User: The target is a zincin superfamily protease from Bacteroidales: MRVIENKYLPPAGYGAIMLFGVIFVRTGVKLSPRTIRHEEIHKRQMIEMLVLFFYLWYGIEWLIRLIQYRNRKEAYRNISFEREAYANDELTPYDRTVFAWTKYLKNND

The starting binder is a nanobody, numbered sequentially along its chain: EVQLLESGGGLVQPGGSLRLSCAASGFTDDDYYDSWVRQAPGKGPEWVSGIYAKNGETYYADSVKGRFTISRDNSKNTLYLQMNSLRAEDTAVYYCARDELEPFGLYKYYRGQGTLVTVSS

Predicted complex (target, then binder):
């Protein structure tokens, strides 16, 4: 995972953002290895979904989960992409199959 | 007005032990990673150890495995780092850090002011 230290991204109030498979951190920020592995999983999801469809699906599913859970944090945690990432971000290595996130679409894990 | 406040640093002889503390206040998110990050003179920051708040899983850099133990007291909202078998190479300012994950790849990141640990004879 490429991590770029800079003074502009992300906006004020945040220390890091992952955009298009690259993590941007503000000066002085050191993310944990688990956080970096979490975003590596998202990078692989992005590649499979041709980037644009990743963001579209992410947003649509987050809206569906907002309706389902009526809680922003619960909705976030229950996006299928996020379920996969949280379930596997401690694995070194993570032997991931293509489109593994689809296993996480159902509400019962 | 969130705050992370480190304490417990000092001067110790090689082979000695120290316990660092980090008191957290003002935070409202319950889904976060706490970490210790250290910075030696003239070097960039180095991640040392971490703990995931929701399940208590702990992680260590190879350089400290077996010597350092991270723990957390949820009733006091306090993070600890027990450092044993200290070496001169462990000399650094130790920072307590918290990552709060947000949707769409955003992260809130908090770091305290640091506490100096000096390992010297």
């Amino acid at each position: 995972m490429r991590v770029i230290e800079n003074k502009y991204l992300p906006p004020a109030g945040y220390g890091a953002i992952m955009l298009f498979g690259v993590i941007f951190v503000r000066t002085g920020v050191k993310l944990s290895p688990r956080t970096i592995r979490h975003e590596e999983i998202h990078k692989r999801q992005m590649i499979e979904m041709l980037v644009l469809f990743f963001y579209l699906w992410y947003g649509i599913e987050w809206l569906i989960r907002l309706i389902q859970y009526r809680n922003r944090k619960e909705a976030y945690r229950n996006i299928s992409f996020e379920r996969e990432a949280y379930a596997n971000d401690e694995l070194t290595p993570y032997d991931r199959t293509v489109f593994a996130w689809t296993k996480y679409l159902k509400n019962n894990d | 007005e969130v705050q992370l406040l480190e304490s417990g640093g000092g001067l110790v002889q090689p082979g000695g032990s120290l316990r660092l503390s980090c008191a957290a206040s003002g935070f409202t998110d319950d889904d976060y990673y706490d970490s210790w990050v250290r910075q030696a003179p003239g070097k960039g920051p180095e991640w040392v150890s971490g703990i995931y708040a929701k399940n208590g899983e702990t992680y260590y850099a190879d350089s400290v495995k077996g010597r350092f133990t991270i723990s957390r007291d949820n009733s006091k909202n306090t993070l600890y780092l027990q450092m044993n078998s200290l070496r001169a190479e462990d000399t650094a300012v130790y920072y307590c850090a918290r990552d709060e994950l947000e949707p769409f790849g955003l992260y809130k990141y908090y770091r305290g002011q640091g506490t100096l640990v000096t390992v010297s004879s």

Expert: All structures and effects on binding here are a model's predictions, presumably reasonable but not measured.

User: For the first round, is p.Phe104Pro in the binder's CDR3 harmful or helpful?

Expert: Harmful, the prediction suggests. Phe104 lies against the target's helical residues Tyr58, Gly59 and Trp62, with a backbone hydrogen bond to Tyr58. Proline only grazes Tyr58, and the binder's neighbouring Pro103 loses contact with target Trp62. This surface probably needs a broad aromatic ring. The starting design remains the reference.

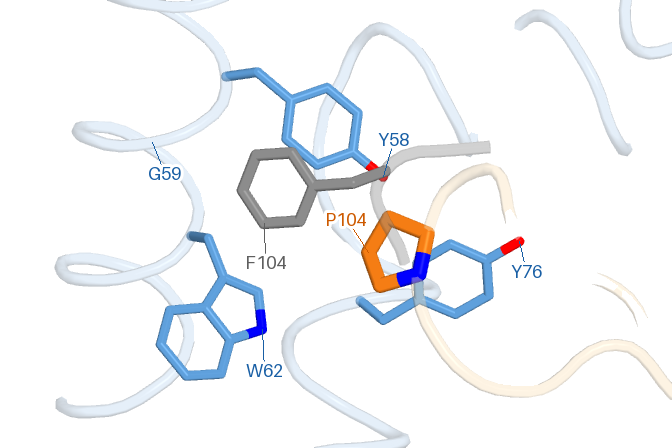
Binder p.Phe104Pro, old side chain gray and new orange, with target Tyr58, Gly59, Trp62 and Tyr76 in blue. Only one of the repeated predictions is pictured each time, with dashes for its possible hydrogen bonds; only those that persist from model to model count as bonds in the text.

User: Would p.Asp29Glu in CDR1 make the nanobody bind any differently from the reference?

Expert: No, essentially no differently, as modelled. Either acid forms a salt bridge with target Lys73, so the extra length seems to add little. Binder Glu57 loses its bridge to target Arg34 without evident cost. The reference keeps Asp29.

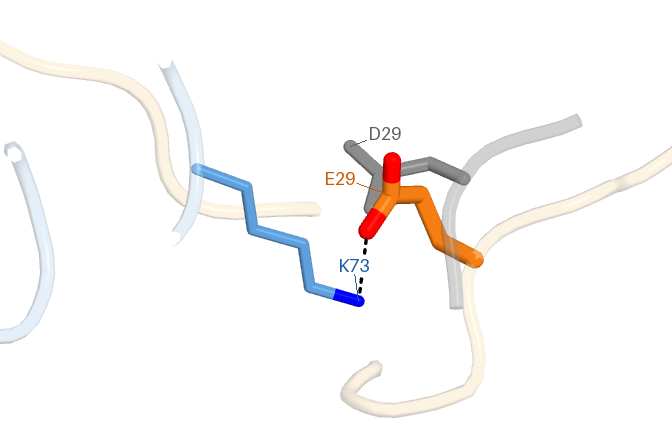
Binder p.Asp29Glu beside target Lys73.

User: Determine whether binding rises after p.Leu106Phe and p.Tyr107Gly in CDR3.

Expert: No, predicted binding falls sharply. In the reference, Leu106 rests on target Tyr14 and Ile17. Binder Tyr107 pairs its backbone with the target strand at Gly15 and Ala16, touches Thr35 and hydrogen-bonds to Glu39. The variant cannot be placed reliably on the target. Glycine may remove an anchor and loosen the loop, but the two substitutions cannot be judged separately.

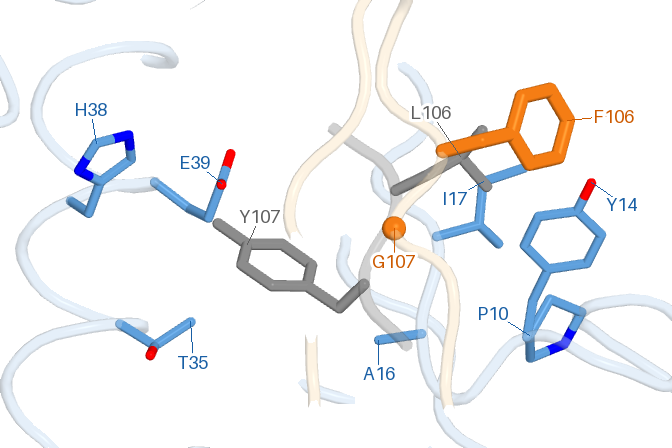
Binder p.Leu106Phe and p.Tyr107Gly with target Tyr14, Ala16, Ile17, Thr35 and Glu39.

User: Does the CDR3 variant p.Asp99Leu show enhanced affinity over the reference?

Expert: Yes, predicted affinity is enhanced, and it becomes the reference. Position 99 trades a hydrogen bond to target Thr35 for nonpolar contact with Val29, which may spare the cost of burying a charge. The binder's CDR1 also engages further: Asp29 and Asp30 gain salt bridges to target Arg77, and Asp31 hydrogen-bonds to target Tyr86. Some framework contact with target Lys30 and Ser32 is lost.

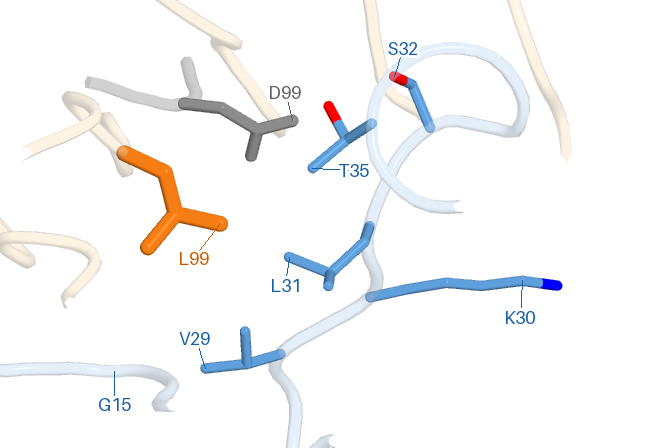
Binder p.Asp99Leu with target Gly15, Val29 and Thr35.

User: Is p.Tyr107Arg harmful or helpful?

Expert: Very harmful, by prediction. Arginine preserves the backbone pairing with target Gly15 and Ala16 and forms a salt bridge with Glu39, but loses tyrosine's close fit against Thr35 and Glu39. A complementary charge apparently cannot replace a ring that fills the site and presents a hydroxyl.

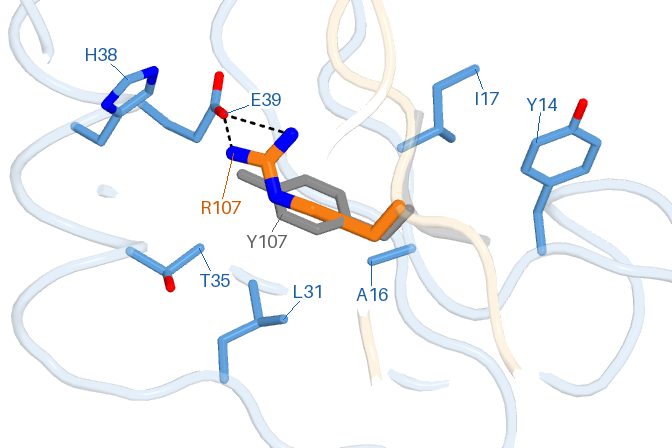
Binder p.Tyr107Arg with target Ala16, Thr35 and Glu39.

User: Would p.Tyr59Ile in CDR2 change how the nanobody binds?

Expert: No, computed binding is essentially unchanged. Tyr59 touches target Ser32 and Pro33; isoleucine retains only Pro33, while binder Tyr52 gains a hydrogen bond to target Arg34. A smaller nonpolar group seems sufficient here, but the substitution is not carried forward.

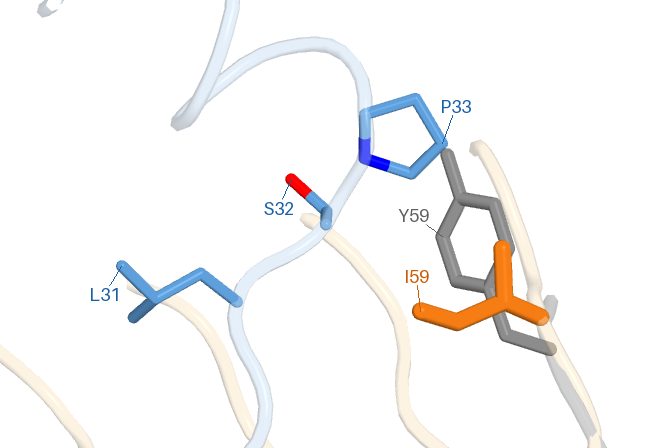
Binder p.Tyr59Ile with target Leu31, Ser32 and Pro33.

User: Determine whether binding rises after p.Lys108Arg in CDR3.

Expert: No, it is predicted to stay flat. Both long, positive side chains lie against target Tyr14. Arginine adds a hydrogen bond to that residue, perhaps worth little because water offers similar bonds. The reference keeps Lys108.

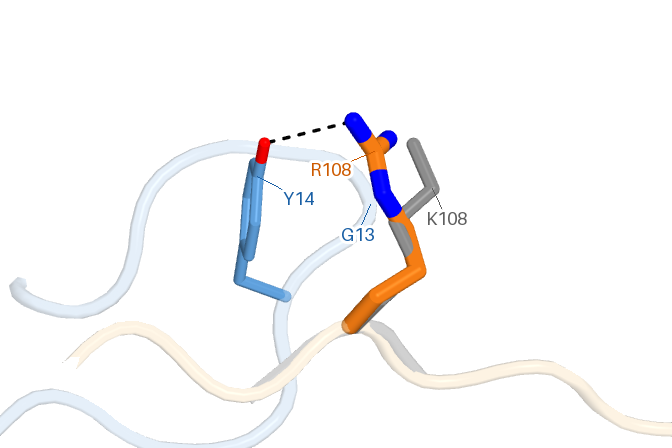
Binder p.Lys108Arg beside target Gly13 and Tyr14.

User: Does combining p.Phe104His and p.Tyr107Gly enhance affinity over the reference?

Expert: No, expected affinity is greatly diminished. The pair changes the ring facing target Tyr58, Gly59 and Trp62 and removes the one facing Thr35 and Glu39. No dependable bound arrangement emerges. Both variants with binder Gly107 behave this way, which casts suspicion on glycine, although neither tests it alone.

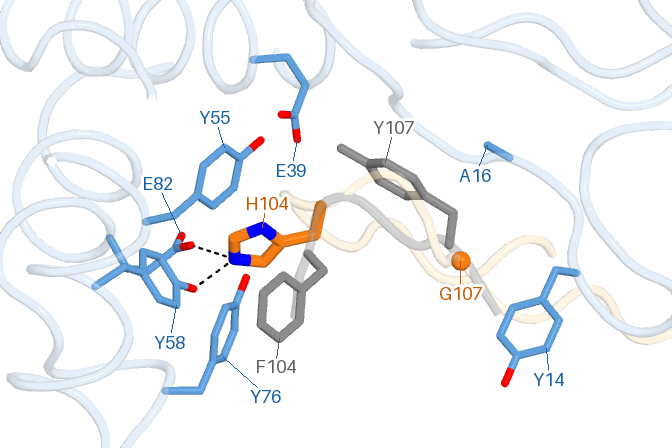
Binder p.Phe104His and p.Tyr107Gly with target Ala16, Glu39, Tyr55 and Tyr58.

User: Are p.Leu99Asp and p.Pro103Leu together in CDR3 harmful or helpful?

Expert: Harmful, according to the model. Asp99 regains its hydrogen bond to target Thr35 but gives up Val29, and the binder loses the links from Asp30 to target Arg77 and from Asp31 to target Tyr86. Leu103 keeps proline's contacts with target Trp62 and Tyr76 and adds Tyr58. Undoing the earlier gain at position 99 is the likelier cause.

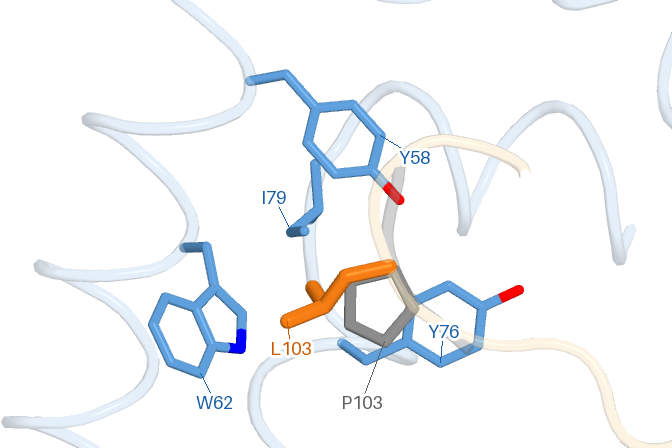
Binder p.Pro103Leu with target Tyr58, Trp62 and Tyr76.

User: Would p.Leu101Pro in CDR3 leave the nanobody binding any differently?

Expert: Yes, it is predicted to bind more strongly, and the reference now carries Pro101 alongside Leu99. Leu101 touches target Tyr76 and Tyr86. Proline keeps Tyr76, loses Tyr86 and gains a backbone hydrogen bond to target Lys73. Because its ring restricts the backbone, it may also hold CDR3 in a suitable shape.

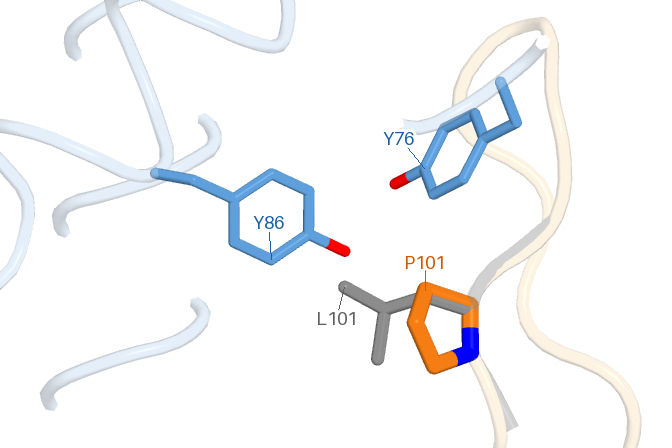
Binder p.Leu101Pro beside target Tyr76 and Tyr86.

User: Determine whether binding rises after p.Tyr109Gln in CDR3.

Expert: No, modelled binding stays level. Glutamine retains the backbone pairing with target Gly13 and contact with Tyr14 and Gly15, but loses Val29. Binder Glu100 gains a salt bridge to target Lys73, possibly offsetting lost packing. The backbone seems to matter more here than the ring. The reference keeps Tyr109.

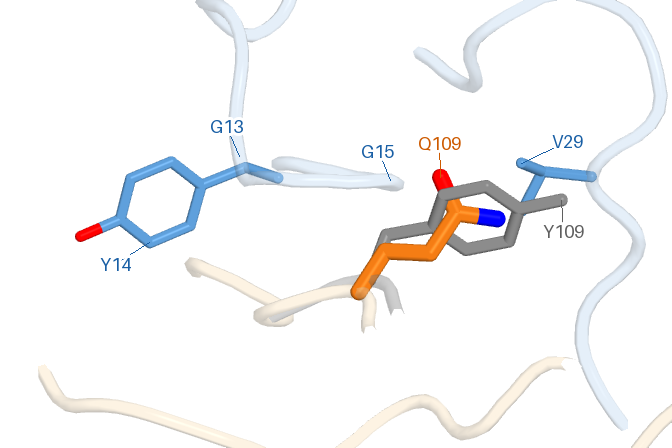
Binder p.Tyr109Gln with target Gly13, Tyr14, Gly15 and Val29.

User: Does the CDR1 variant p.Asp31Gly show enhanced affinity?

Expert: No, computed affinity is comparable. In the reference, Asp31 forms a salt bridge with target Arg34 and a hydrogen bond with Tyr86, whereas glycine makes no lasting contact. A new hydrogen bond from binder Tyr32 to target Thr35 may compensate, but the contacts do not fully explain the tolerance. Asp31 stays.

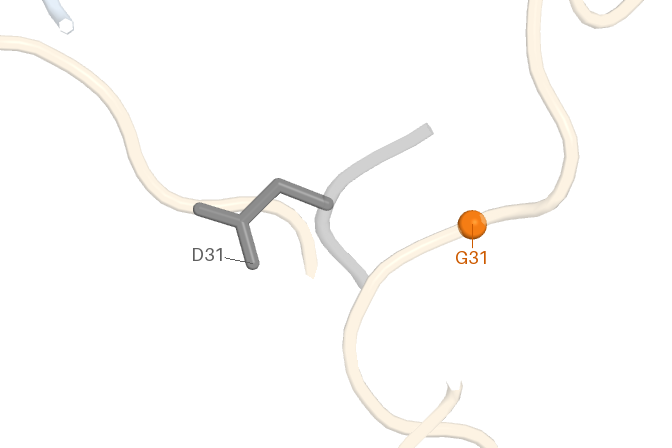
Binder p.Asp31Gly, with the old binder superimposed on the new pose and no target residue near enough to draw.

User: Is p.Pro103Leu on its own harmful or helpful?

Expert: Neither, the prediction suggests. Leucine contacts target Trp62 and Tyr76 just as proline does. Nearby, binder Phe104 trades target Trp62 for Tyr55, and binder Pro101 loses target Tyr76. This supports attributing the earlier paired loss to Asp99, although the reference has since changed. Pro103 is retained.

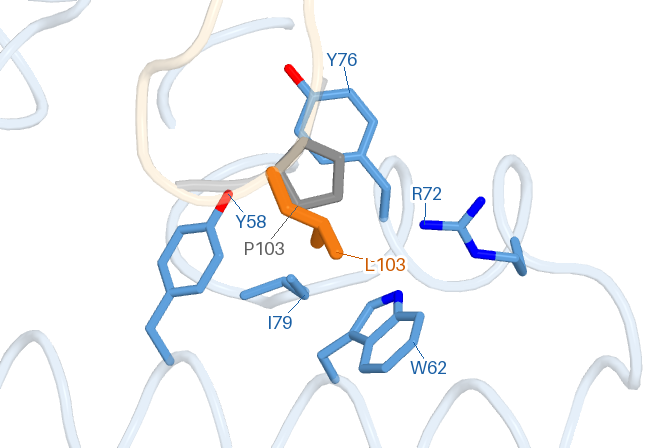
Binder p.Pro103Leu with target Tyr58, Trp62, Arg72 and Tyr76.

User: Would p.Pro101Phe with p.Phe104His bind any differently from the reference?

Expert: Yes, far more weakly, as predicted. Phe101 keeps the backbone hydrogen bond to target Lys73 but loses Tyr76. His104 holds on to target Tyr58 but leaves Gly59 and Trp62. A less constrained loop and a smaller, more polar ring could both contribute; this round does not separate them.

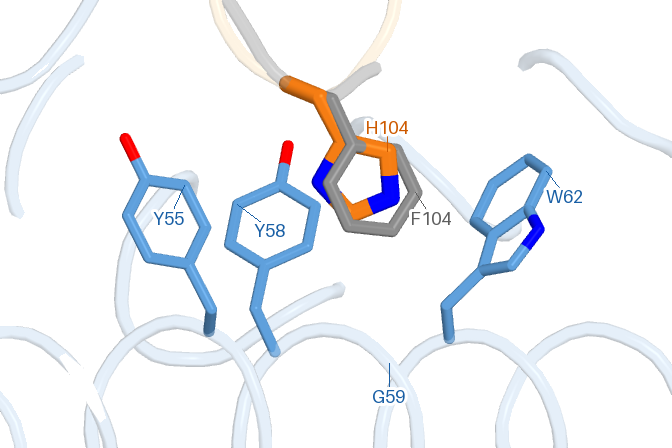
Binder p.Phe104His with target Tyr55, Tyr58, Gly59 and Trp62.

User: Determine whether binding rises after p.Lys54Tyr in CDR2 together with p.Tyr107Ile.

Expert: No, it is expected to fall steeply. Tyr54 removes a positive charge near target Arg77 but only brushes Arg34 and Glu90. Ile107 keeps the strand pairing and touches target Ala16 and Leu31, yet loses Thr35 and Glu39. That loss fits the other results at binder position 107, though Tyr54 may share responsibility.

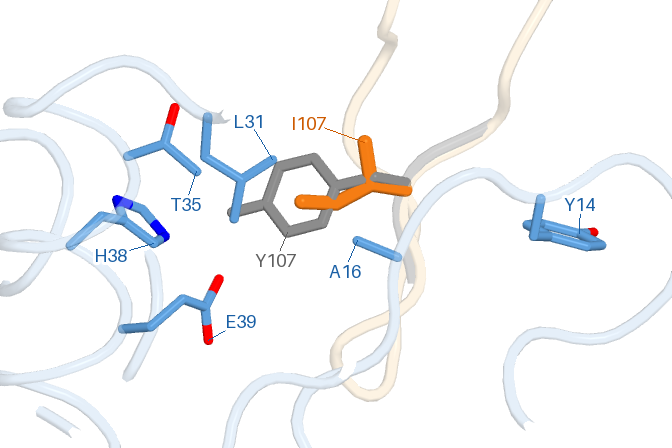
Binder p.Tyr107Ile with target Ala16, Leu31, Thr35 and Glu39.

User: Does the variant with p.Leu99Trp and p.Pro103Ser show enhanced affinity?

Expert: No, predicted affinity is much diminished. Leu99 sits against target Gly15 and Val29, while tryptophan meets Ala16, Val29 and Leu31, and binder Tyr33 loses its own contact with that leucine. Ser103 keeps target Tyr76 but loses Trp62. Crowding at 99, reduced nonpolar contact at 103, or both could be responsible.

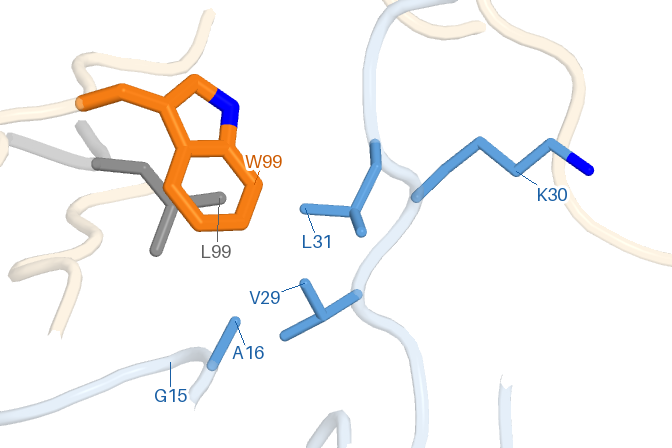
Binder p.Leu99Trp with target Gly15, Ala16, Val29 and Leu31.

User: Is p.Phe104Trp harmful or helpful?

Expert: Neither, as modelled. Tryptophan preserves the contacts with target Tyr58, Gly59 and Trp62, including the backbone hydrogen bond, and also reaches Tyr55. The patch seems to accept either large hydrophobic ring without rewarding extra size. The reference keeps Phe104.

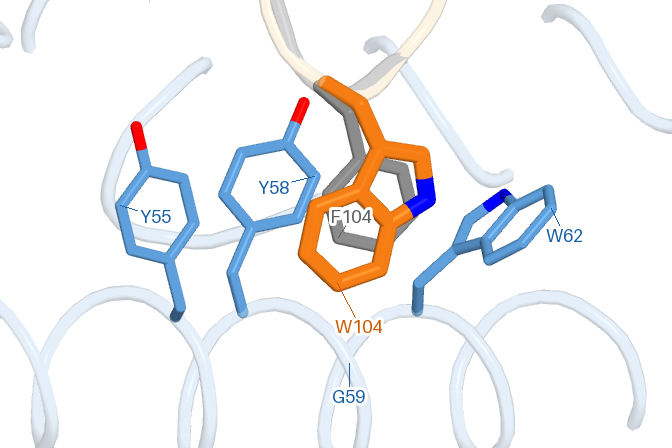
Binder p.Phe104Trp with target Tyr55, Tyr58, Gly59 and Trp62.

User: Would p.Tyr52Asp and p.Ala53Ser in CDR2 make the nanobody bind any differently?

Expert: Yes, more strongly in the prediction, and both enter the reference. Tyr52 touches and hydrogen-bonds to target Arg34; aspartate forms a salt bridge with it and adds a hydrogen bond to Ser32. Neither residue at binder position 53 makes a persistent contact. Elsewhere, binder Thr28 gains a backbone hydrogen bond to target Lys73. Charge pairing is a plausible explanation, but Ser53 could help indirectly by shaping the loop.

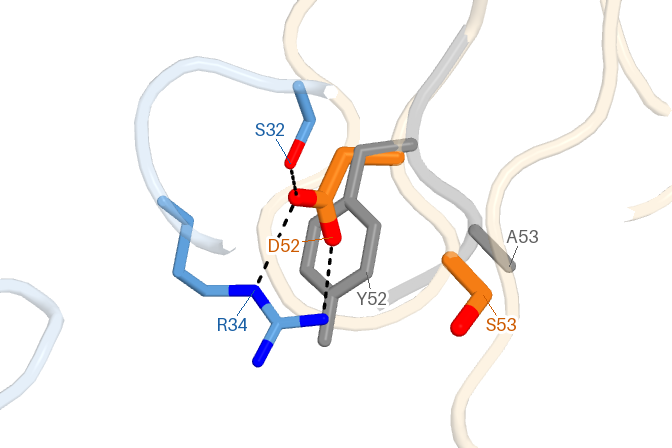
Binder p.Tyr52Asp and p.Ala53Ser with target Ser32 and Arg34.

User: Determine whether binding rises after p.Lys54Arg in CDR2 and p.Glu102Leu in CDR3.

Expert: No, computed binding stays flat. Arg54 remains near the like charge of target Arg34 and exchanges lysine's salt bridge to Asp89 and hydrogen bond to the Tyr86 backbone for packing against Tyr86. Leu102 still touches target Tyr14 but cannot make glutamate's hydrogen bond. Added packing may balance the lost polar bonds. Neither substitution is kept.

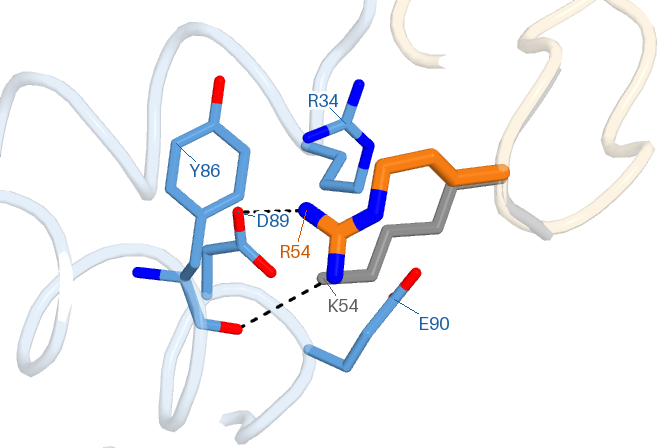
Binder p.Lys54Arg with target Arg34, Tyr86, Asp89 and Glu90.

User: Which design ranks best overall?

Expert: The one carrying p.Tyr52Asp, p.Ala53Ser, p.Asp99Leu and p.Leu101Pro. It is predicted to bind far better than the starting design, with a confidently modelled interface.

Its sequence is: EVQLLESGGGLVQPGGSLRLSCAASGFTDDDYYDSWVRQAPGKGPEWVSGIDSKNGETYYADSVKGRFTISRDNSKNTLYLQMNSLRAEDTAVYYCARLEPEPFGLYKYYRGQGTLVTVSS

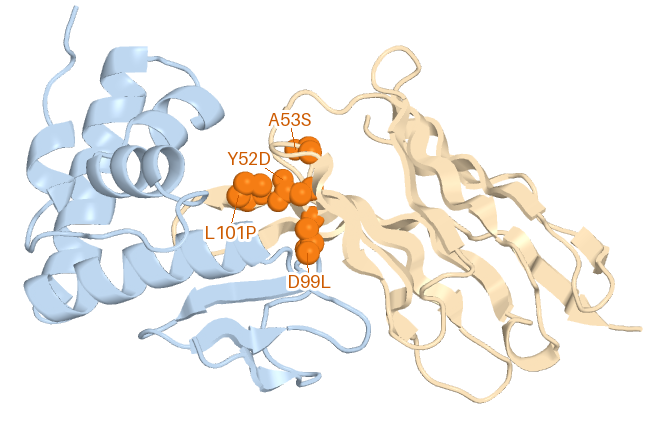
The whole final complex, target pale blue and binder pale orange, with side chains that differ from the start as orange spheres.

User: What does this target want from a binder?

Expert: The predictions favor a CDR3 that pairs its backbone with target Gly13, Gly15, Ala16 and Met18 and supplies aromatic anchors. Binder position 107 does best with tyrosine, reaching target Thr35 and Glu39. Position 104 suits phenylalanine or tryptophan, covering target Tyr58, Gly59 and Trp62.

Around those anchors, they favor leucine at binder position 99 against target Val29, proline at 101 beside target Tyr76, and proline or leucine at 103. In CDR2 they favor Asp52 together with Ser53, placing an acid by target Arg34. Acidic CDR1 residues complement the target's basic side chains, although binder Asp31 appears dispensable. Binder positions 29, 59, 108 and 109 tolerate the replacements tried, as do 54 and 102 when changed together to arginine and leucine.

The predictions argue against proline at 104, arginine at 107 and aspartate at 99. From paired substitutions only, they also caution against glycine or isoleucine at 107, histidine at 104, and tryptophan at 99 with serine at 103. An added hydrogen bond or salt bridge is not by itself expected to strengthen binding, least of all when it costs an aromatic anchor its fit.